# Designing a Minibinder for an HxlR-Type Domain, One Mutation at a Time

The target is an HTH hxlR-type domain-containing protein, and the sequence below may be only one domain of it. Proteins of this family are typically bacterial transcription regulators that bind DNA. A prediction model, not a laboratory assay, supplies every structure and every outcome described here.

Target sequence: MRKENSTNTINKKIINNICSTAHTLSVIGGRWKPSILWLLLDNKLRYNELRKAIPGISERVLVLQLRELENDQLVKRVIFPEVPPRVEYELTPLGRSMEVMLQHMTDWGAMHRKHSSKQVKELVTEDKA

The binder is a small three-helix protein of 63 residues.

Starting binder sequence: SLSDEEKLEIMLDFDRVADAVQDARRSGADPATVRRAEERFEAFRRRYEDRGGSLLALLASLQ

Structure prediction before any mutation:
Amino acid sequence: MRKENSTNTINKKIINNICSTAHTLSVIGGRWKPSILWLLLDNKLRYNELRKAIPGISERVLVLQLRELENDQLVKRVIFPEVPPRVEYELTPLGRSMEVMLQHMTDWGAMHRKHSSKQVKELVTEDKA
Amino acid sequence: SLSDEEKLEIMLDFDRVADAVQDARRSGADPATVRRAEERFEAFRRRYEDRGGSLLALLASLQ
Repeated sequence: MRKENSTNTINKKIINNICSTAHTLSVIGGRWKPSILWLLLDNKLRYNELRKAIPGISERVLVLQLRELENDQLVKRVIFPEVPPRVEYELTPLGRSMEVMLQHMTDWGAMHRKHSSKQVKELVTEDKA
Repeated sequence: SLSDEEKLEIMLDFDRVADAVQDARRSGADPATVRRAEERFEAFRRRYEDRGGSLLALLASLQ
């Protein structure tokens, strides 16, 4: 076991991890980007397929979100020169590297939603532990 | 000199007309439905390519 265990080294690692978490949120934070990234884990999707899969997102917001994800090199547009041309969005290798994190975010979100539903429907017995 | 908003609207319009063609072809719709969707896409394509540009180049330049 090869860890440097000085108090200063441990404190620096904690601070660096908090800053890195904040950086991640600055890149993919918000209401829509994690959902977009999650959907693209399974499929290359066209714009309207993404829009239909994300309830409540406006067309303008979706395009702006996709542009930001492209600029952050997590998503790329692929243009197929068929007739009519087809534009698909897919994860880059960097975007795909987020898969484990996105899975955990999804799992936690599902658990929290179940918790909130219990508070609204006190008459309903818990379905899952 | 297209503004960011005009680029967005072009992309949205393109996706609508191109998706209609793809959906009609995949669903096995009757030939008249497919042709109508194709004609709408061609009208959209002519509107932008009559400005001296290529639709593929326009799509590549959008954000």

The site on the target has two characters. One is positively charged and polar: R46, N48, K52, R60, R67 and R77, with Y47 and the acidic E59 among them. The other is greasy: V63 and L64 on a helix, V87 on a strand, and a loop carrying P81, V83, P84 and P85. The binder's helix 1 runs along much of this surface, while helices 2 and 3 mostly meet the proline loop.

Each variant below is compared with the parent sequence, meaning the best design so far. A variant predicted to be better becomes the new parent sequence; otherwise the parent stays as it is.

## F to W at position 14

F14 sits on the binder's helix 1, where its aromatic ring rests against the target's P85 and V87. The mutation keeps an aromatic side chain but makes it considerably larger.

With F to W at position 14, this binder is predicted to grip the target worse, so the parent sequence keeps F14. The model does not place W14 with confidence, so its contacts can't be read. The likely reason is size: the space beside P85 and V87 may not accommodate the bulkier ring.

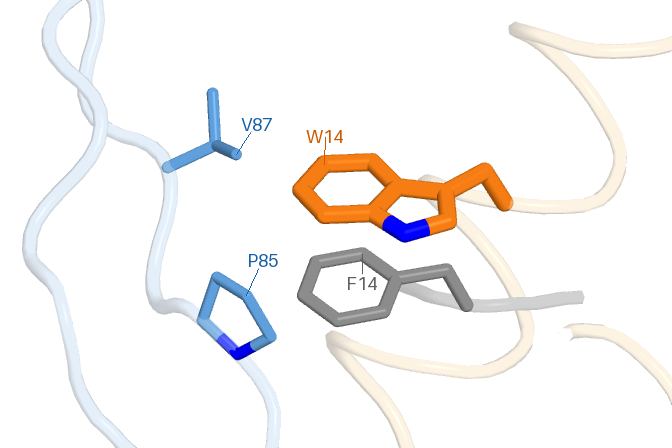
F to W at position 14, with the old side chain in gray, the new one in orange and the target's P85 and V87 in blue. Here and below, any dashes link polar atoms that lie close in one sampled model; only those that persist from model to model count as bonds in the text.

## L to K at position 59

L59 is on helix 3. Its side chain packs against the target's P85, and its backbone hydrogen-bonds to the target's R77. The mutation replaces a greasy side chain with a long, positively charged one.

My guess is that L to K at position 59 leaves predicted binding unchanged, and the parent sequence stands. K59 has no lasting contact with the target, and the whole binder settles into a shifted pose. There, the binder's D15 forms a salt bridge with R77 and a hydrogen bond with Y89, and R16 packs against Y47. In exchange, L8 loses R60, L12 loses E59 and D15 loses Y47. The new polar contacts may offset what is lost.

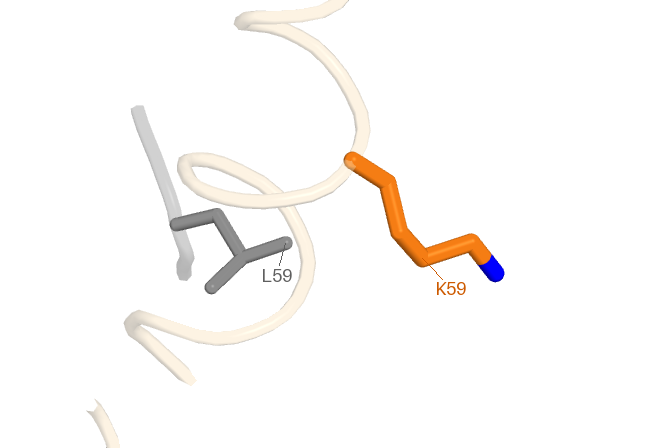
L to K at position 59, with the old binder laid onto the new pose and no target residue close enough to be drawn.

## Q to H at position 22

Q22 lies on helix 1, facing the target's R46, E82 and P84 but making only marginal contact with them. The mutation swaps a flexible polar side chain for an aromatic ring that can still hydrogen-bond.

A fair annotation for Q to H at position 22 is: probably a better binder, by prediction. The variant becomes the new parent sequence. H22 now packs against the target's R46, E82, P84 and R86, and hydrogen-bonds to the backbone of P84 and P85. Elsewhere, E9 gains a salt bridge with R60, and L12 packs against R60. The ring probably helps by offering both a flat surface and polar atoms, where glutamine made little use of the site.

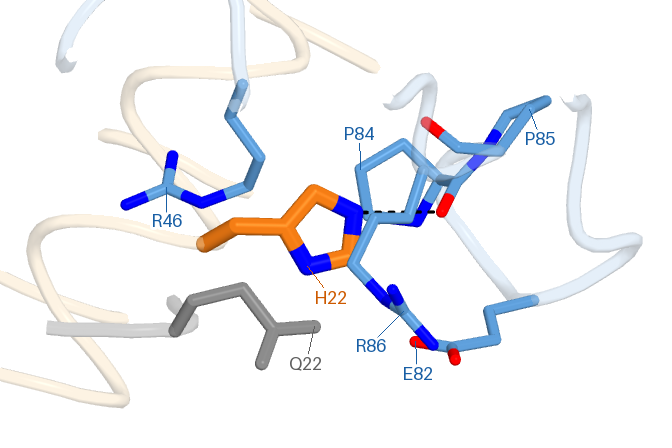
Q to H at position 22, with the target's R46, E82, P84, P85 and R86.

## L to A at position 8

L8, near the start of helix 1, packs against the target's R60, V63 and L64. The mutation trims it to a single methyl group.

Relative to the parent sequence, the variant with L to A at position 8 is predicted to bind about the same, so L8 is retained. A8 makes only faint contact with V63 and L64. Meanwhile K7 comes to rest against the target's R67, and the backbone of L62 hydrogen-bonds to R67. These gains may make up for the lost greasy surface.

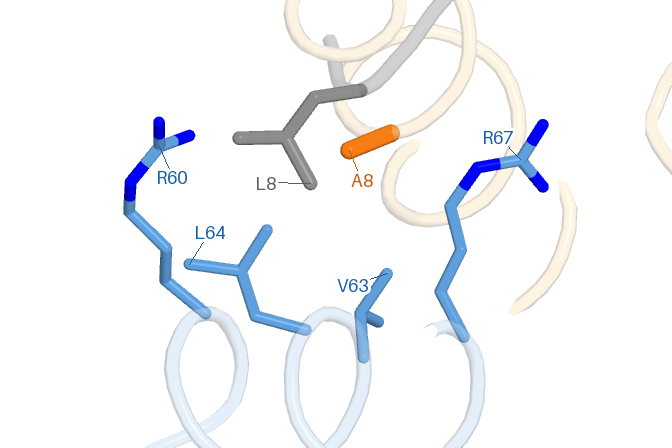
L to A at position 8, with the target's R60, V63, L64 and R67.

## D to E at position 23

D23 is on helix 1 and forms salt bridges with the target's R46 and K52. The mutation keeps the negative charge but lengthens the side chain.

With D to E at position 23, this binder is predicted to grip the target about the same, and D23 stays in the parent sequence. E23 holds its salt bridge with R46 but loses the one with K52. The binder's D19 also gives up a hydrogen bond to the backbone of N48, and H22 no longer packs against R46. The retained charge next to R46 may be what limits the damage.

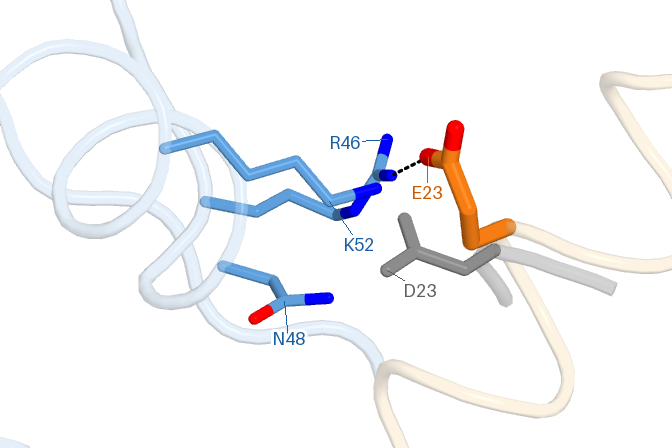
D to E at position 23, with the target's R46, N48 and K52.

## D to S at position 19

D19 is on helix 1 and looks busy. It packs against the target's R46 and N48, forms a salt bridge with R46, and hydrogen-bonds to both the side chain and the backbone of N48. The mutation leaves a smaller, uncharged polar side chain.

My guess is that D to S at position 19 strengthens predicted binding, and the variant becomes the new parent sequence. S19 has a hydrogen bond to R46 in place of the salt bridge and still packs against N48. Around it, M11 and L12 move onto the target's Y47, and R26 forms a salt bridge with E49. Some contacts go: L8 with L64, M11 with R77 and L12 with R60. Counting polar contacts at position 19 alone would not predict this result; perhaps the smaller, neutral residue lets its neighbors settle better.

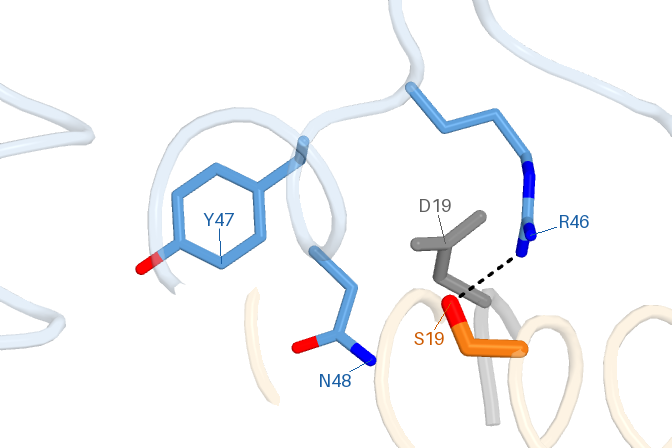
D to S at position 19, with the target's R46, Y47 and N48.

## A to I at position 18

A18 is a small residue on helix 1 that packs against the target's P84. The mutation puts a much larger, branched greasy side chain in its place.

A fair annotation for A to I at position 18 is: probably a far worse binder, by prediction. The parent sequence keeps A18. I18 actually touches more of the loop, packing against both P84 and P85. Yet M11 and L12 lose Y47, and S19 loses its hydrogen bond to R46. The extra bulk probably disturbs how the rest of the helix sits.

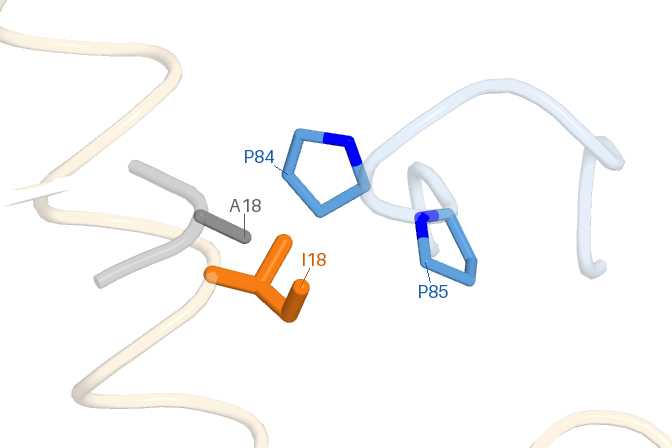
A to I at position 18, with the target's P84 and P85.

## D to N at position 15

D15, on helix 1, packs against the target's Y47. The mutation removes its negative charge while barely changing its size.

Relative to the parent sequence, the variant with D to N at position 15 is predicted to bind better, and it becomes the new parent. N15 makes the same contact with Y47. Elsewhere, L8 regains L64 and D23 hydrogen-bonds to N48, while M11 and L12 leave Y47 and S19 loses its hydrogen bond to R46. Since the direct contact is unchanged, the gain may come from no longer holding an unpaired charge against an aromatic ring.

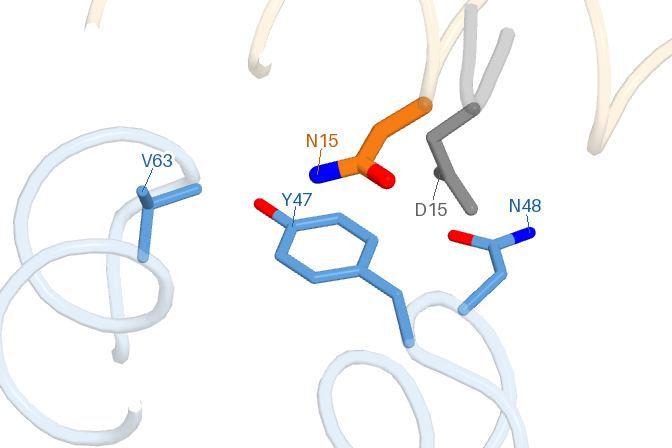
D to N at position 15, with the target's Y47, N48 and V63.

## D to S at position 30

D30 is in a loop of the binder and has no lasting contact with the target. The mutation replaces its charge with a small polar group.

With D to S at position 30, this binder is predicted to grip the target about the same, so the parent sequence is unchanged. S30 makes no lasting contact either, which fits a position away from the interface.

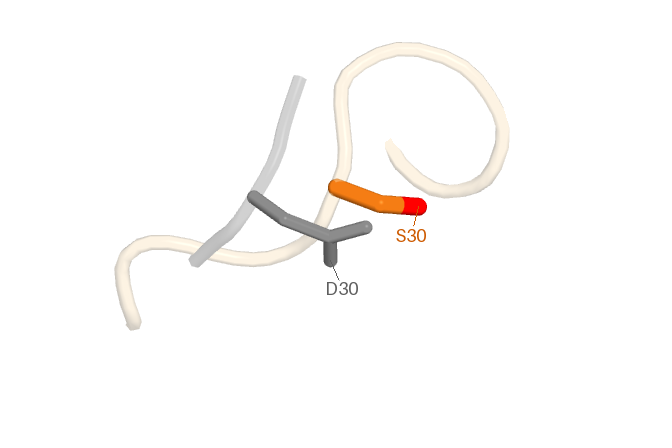
D to S at position 30, with no target residue close enough to be drawn.

## F to L at position 14

Position 14 returns, with F14 still packed against the target's P85 and V87. This time the mutation gives a smaller greasy side chain without a ring.

My guess is that F to L at position 14 weakens predicted binding, and F14 remains in the parent sequence. L14 makes no lasting contact with the target. H22 moves off R46 to pack against P84 and hydrogen-bond to the backbone of P84 and P85, while M11 loses V63 and L55 loses P85. Leucine is probably too small, and lacks the flat ring, to fill the place of phenylalanine.

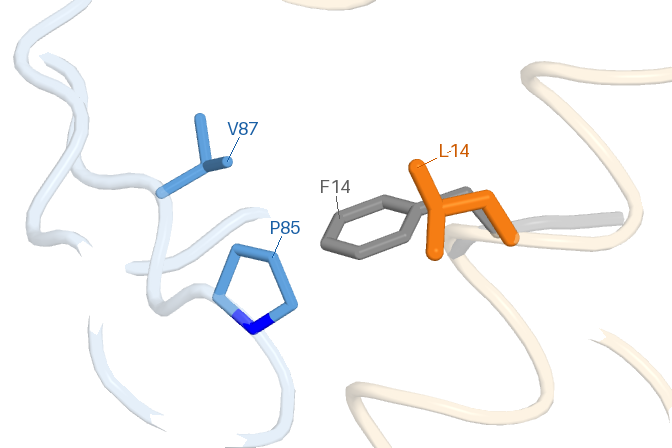
F to L at position 14, with the target's P85 and V87.

## L to I at position 62

L62 is near the end of helix 3, where its backbone hydrogen-bonds to the target's R77. The mutation only rearranges a greasy side chain of the same size.

A fair annotation for L to I at position 62 is: probably a neutral change, by prediction. The parent sequence keeps L62. The hydrogen bond is gone and I62 merely grazes R77, so this backbone contact seems to carry little weight.

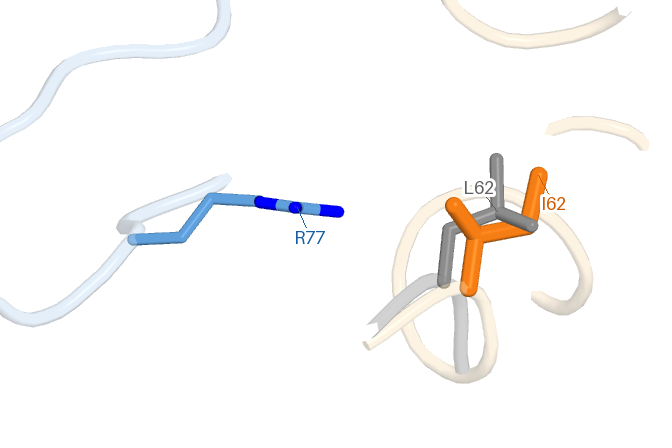
L to I at position 62, with the target's R77.

## H to E at position 22 and R to E at position 26

Two mutations arrive together on helix 1. H22 packs against the target's R46 and hydrogen-bonds to it, while R26 has no lasting contact. Both positions become negatively charged.

Relative to the parent sequence, the variant with H to E at position 22 and R to E at position 26 is predicted to bind better, and it becomes the new parent. E22 and E26 each form a salt bridge with R46, E22 also packs against it, and F41 gains contact with V83. Opposite charges are the likely reason, but the pair was changed together, so neither mutation can claim the gain.

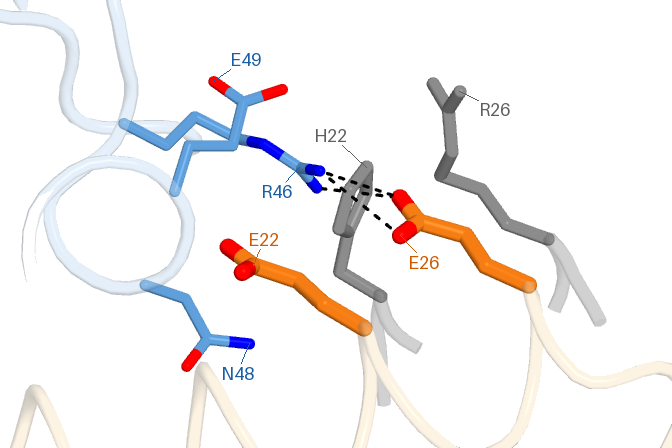
H to E at position 22 and R to E at position 26, with the target's R46, N48 and E49.

## S to D at position 19

S19 now packs against the target's N48. This mutation restores the aspartate of the starting design, in a helix that has since changed around it.

With S to D at position 19, this binder is predicted to grip the target worse, so S19 stays in the parent sequence. D19 packs against N48 just as serine does, so the contacts don't explain the loss. One possibility is repulsion among acids, since D23, E22 and E26 share this stretch of helix.

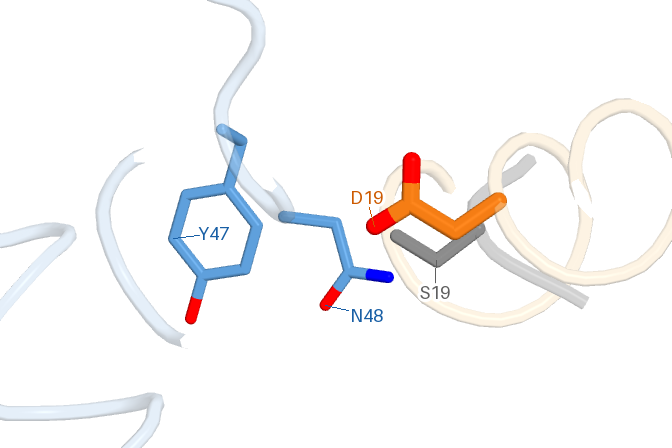
S to D at position 19, with the target's Y47 and N48.

## A to N at position 60

A60, on helix 3, only grazes the target's I79. The mutation introduces a larger, polar side chain.

My guess is that A to N at position 60 leaves predicted binding unchanged, and A60 stays in the parent sequence. N60 also only grazes I79, so there is little contact for the mutation to alter.

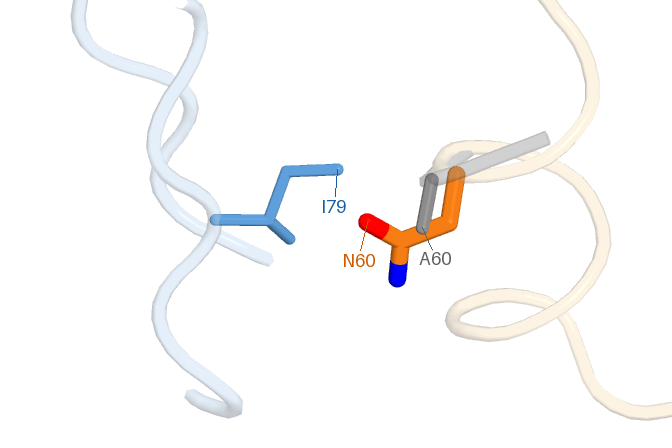
A to N at position 60, with the target's I79.

## F to Y at position 41

F41, on helix 2, packs against the target's V83, P84 and P85. The mutation keeps the ring and adds a hydroxyl group.

A fair annotation for F to Y at position 41 is: probably a neutral change, by prediction. F41 stays in the parent sequence. Y41 packs against the same three residues, so the ring seems to do the work, with the hydroxyl adding nothing visible.

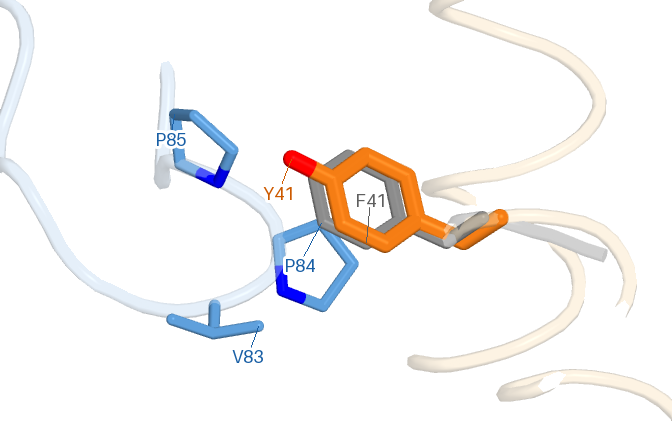
F to Y at position 41, with the target's V83, P84 and P85.

## E to I at position 5

E5, near the start of helix 1, forms a salt bridge with the target's R60. The mutation replaces its charge with a greasy side chain.

Relative to the parent sequence, the variant with E to I at position 5 is predicted to bind about the same, so E5 is kept. I5 has no lasting contact with the target. The binder's E9 also pairs with R60, which may make E5 dispensable.

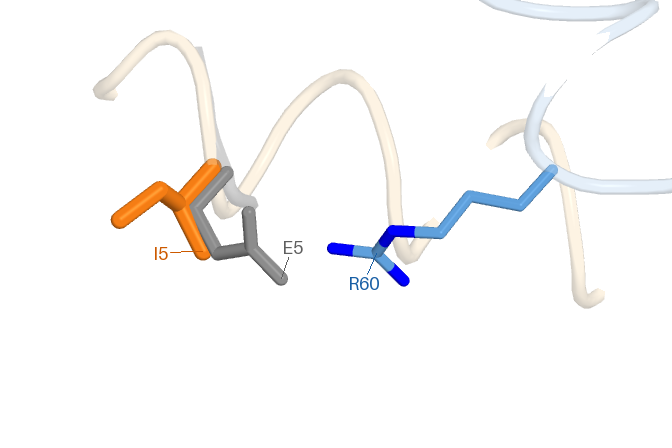
E to I at position 5, with the target's R60.

## The resulting design

The best design overall is the parent sequence that came from the paired mutation at positions 22 and 26. It differs from the start by N15, S19, E22 and E26, all on helix 1. It is predicted to bind far better than the starting design, and the model places its interface with confidence.

Best binder sequence: SLSDEEKLEIMLDFNRVASAVEDARESGADPATVRRAEERFEAFRRRYEDRGGSLLALLASLQ

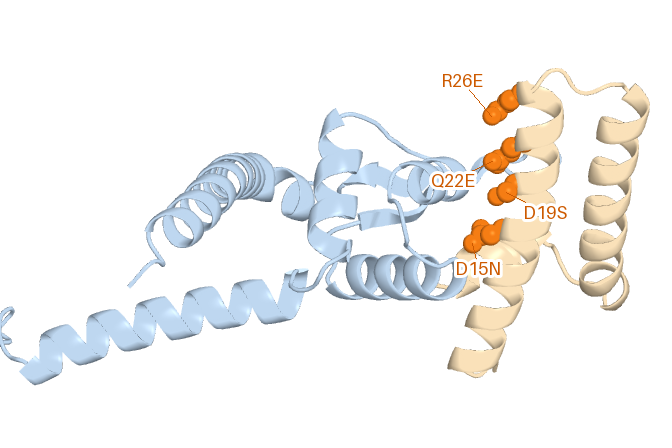
The whole complex, with the target in pale blue, the binder in pale orange and the side chains that differ from the start shown as orange spheres.

## What this target wants from a binder

The predictions favor a helix 1 that treats its two neighborhoods differently. Against the proline loop, shape matters most. Position 14 favors phenylalanine, since both a larger ring and a smaller greasy side chain are predicted to be worse. Position 18 favors a small residue such as alanine; avoid bulk there. Position 41 suits an aromatic ring, with or without a hydroxyl.

Around R46, negative charge appears useful, but its placement matters. Glutamates at positions 22 and 26 are favored as a pair, though their separate shares are unknown. Position 22 is also predicted to improve on going from glutamine to histidine, so charge is not the only thing that can work there. Position 23 tolerates either acid. At position 19, serine is favored over aspartate in both contexts tried, and at position 15, asparagine is favored over aspartate beside Y47. Avoid adding acids simply because an arginine is near.

Other positions look forgiving. Single changes at 5, 8, 59 and 62 cost little in the predictions despite lost contacts, though this doesn't show that they could all be changed together. Positions 30 and 60, with little or no contact, offer little to gain from the changes tried. The broader lesson is that a contact's presence doesn't reveal its worth: judge a mutation by how the whole interface is predicted to respond.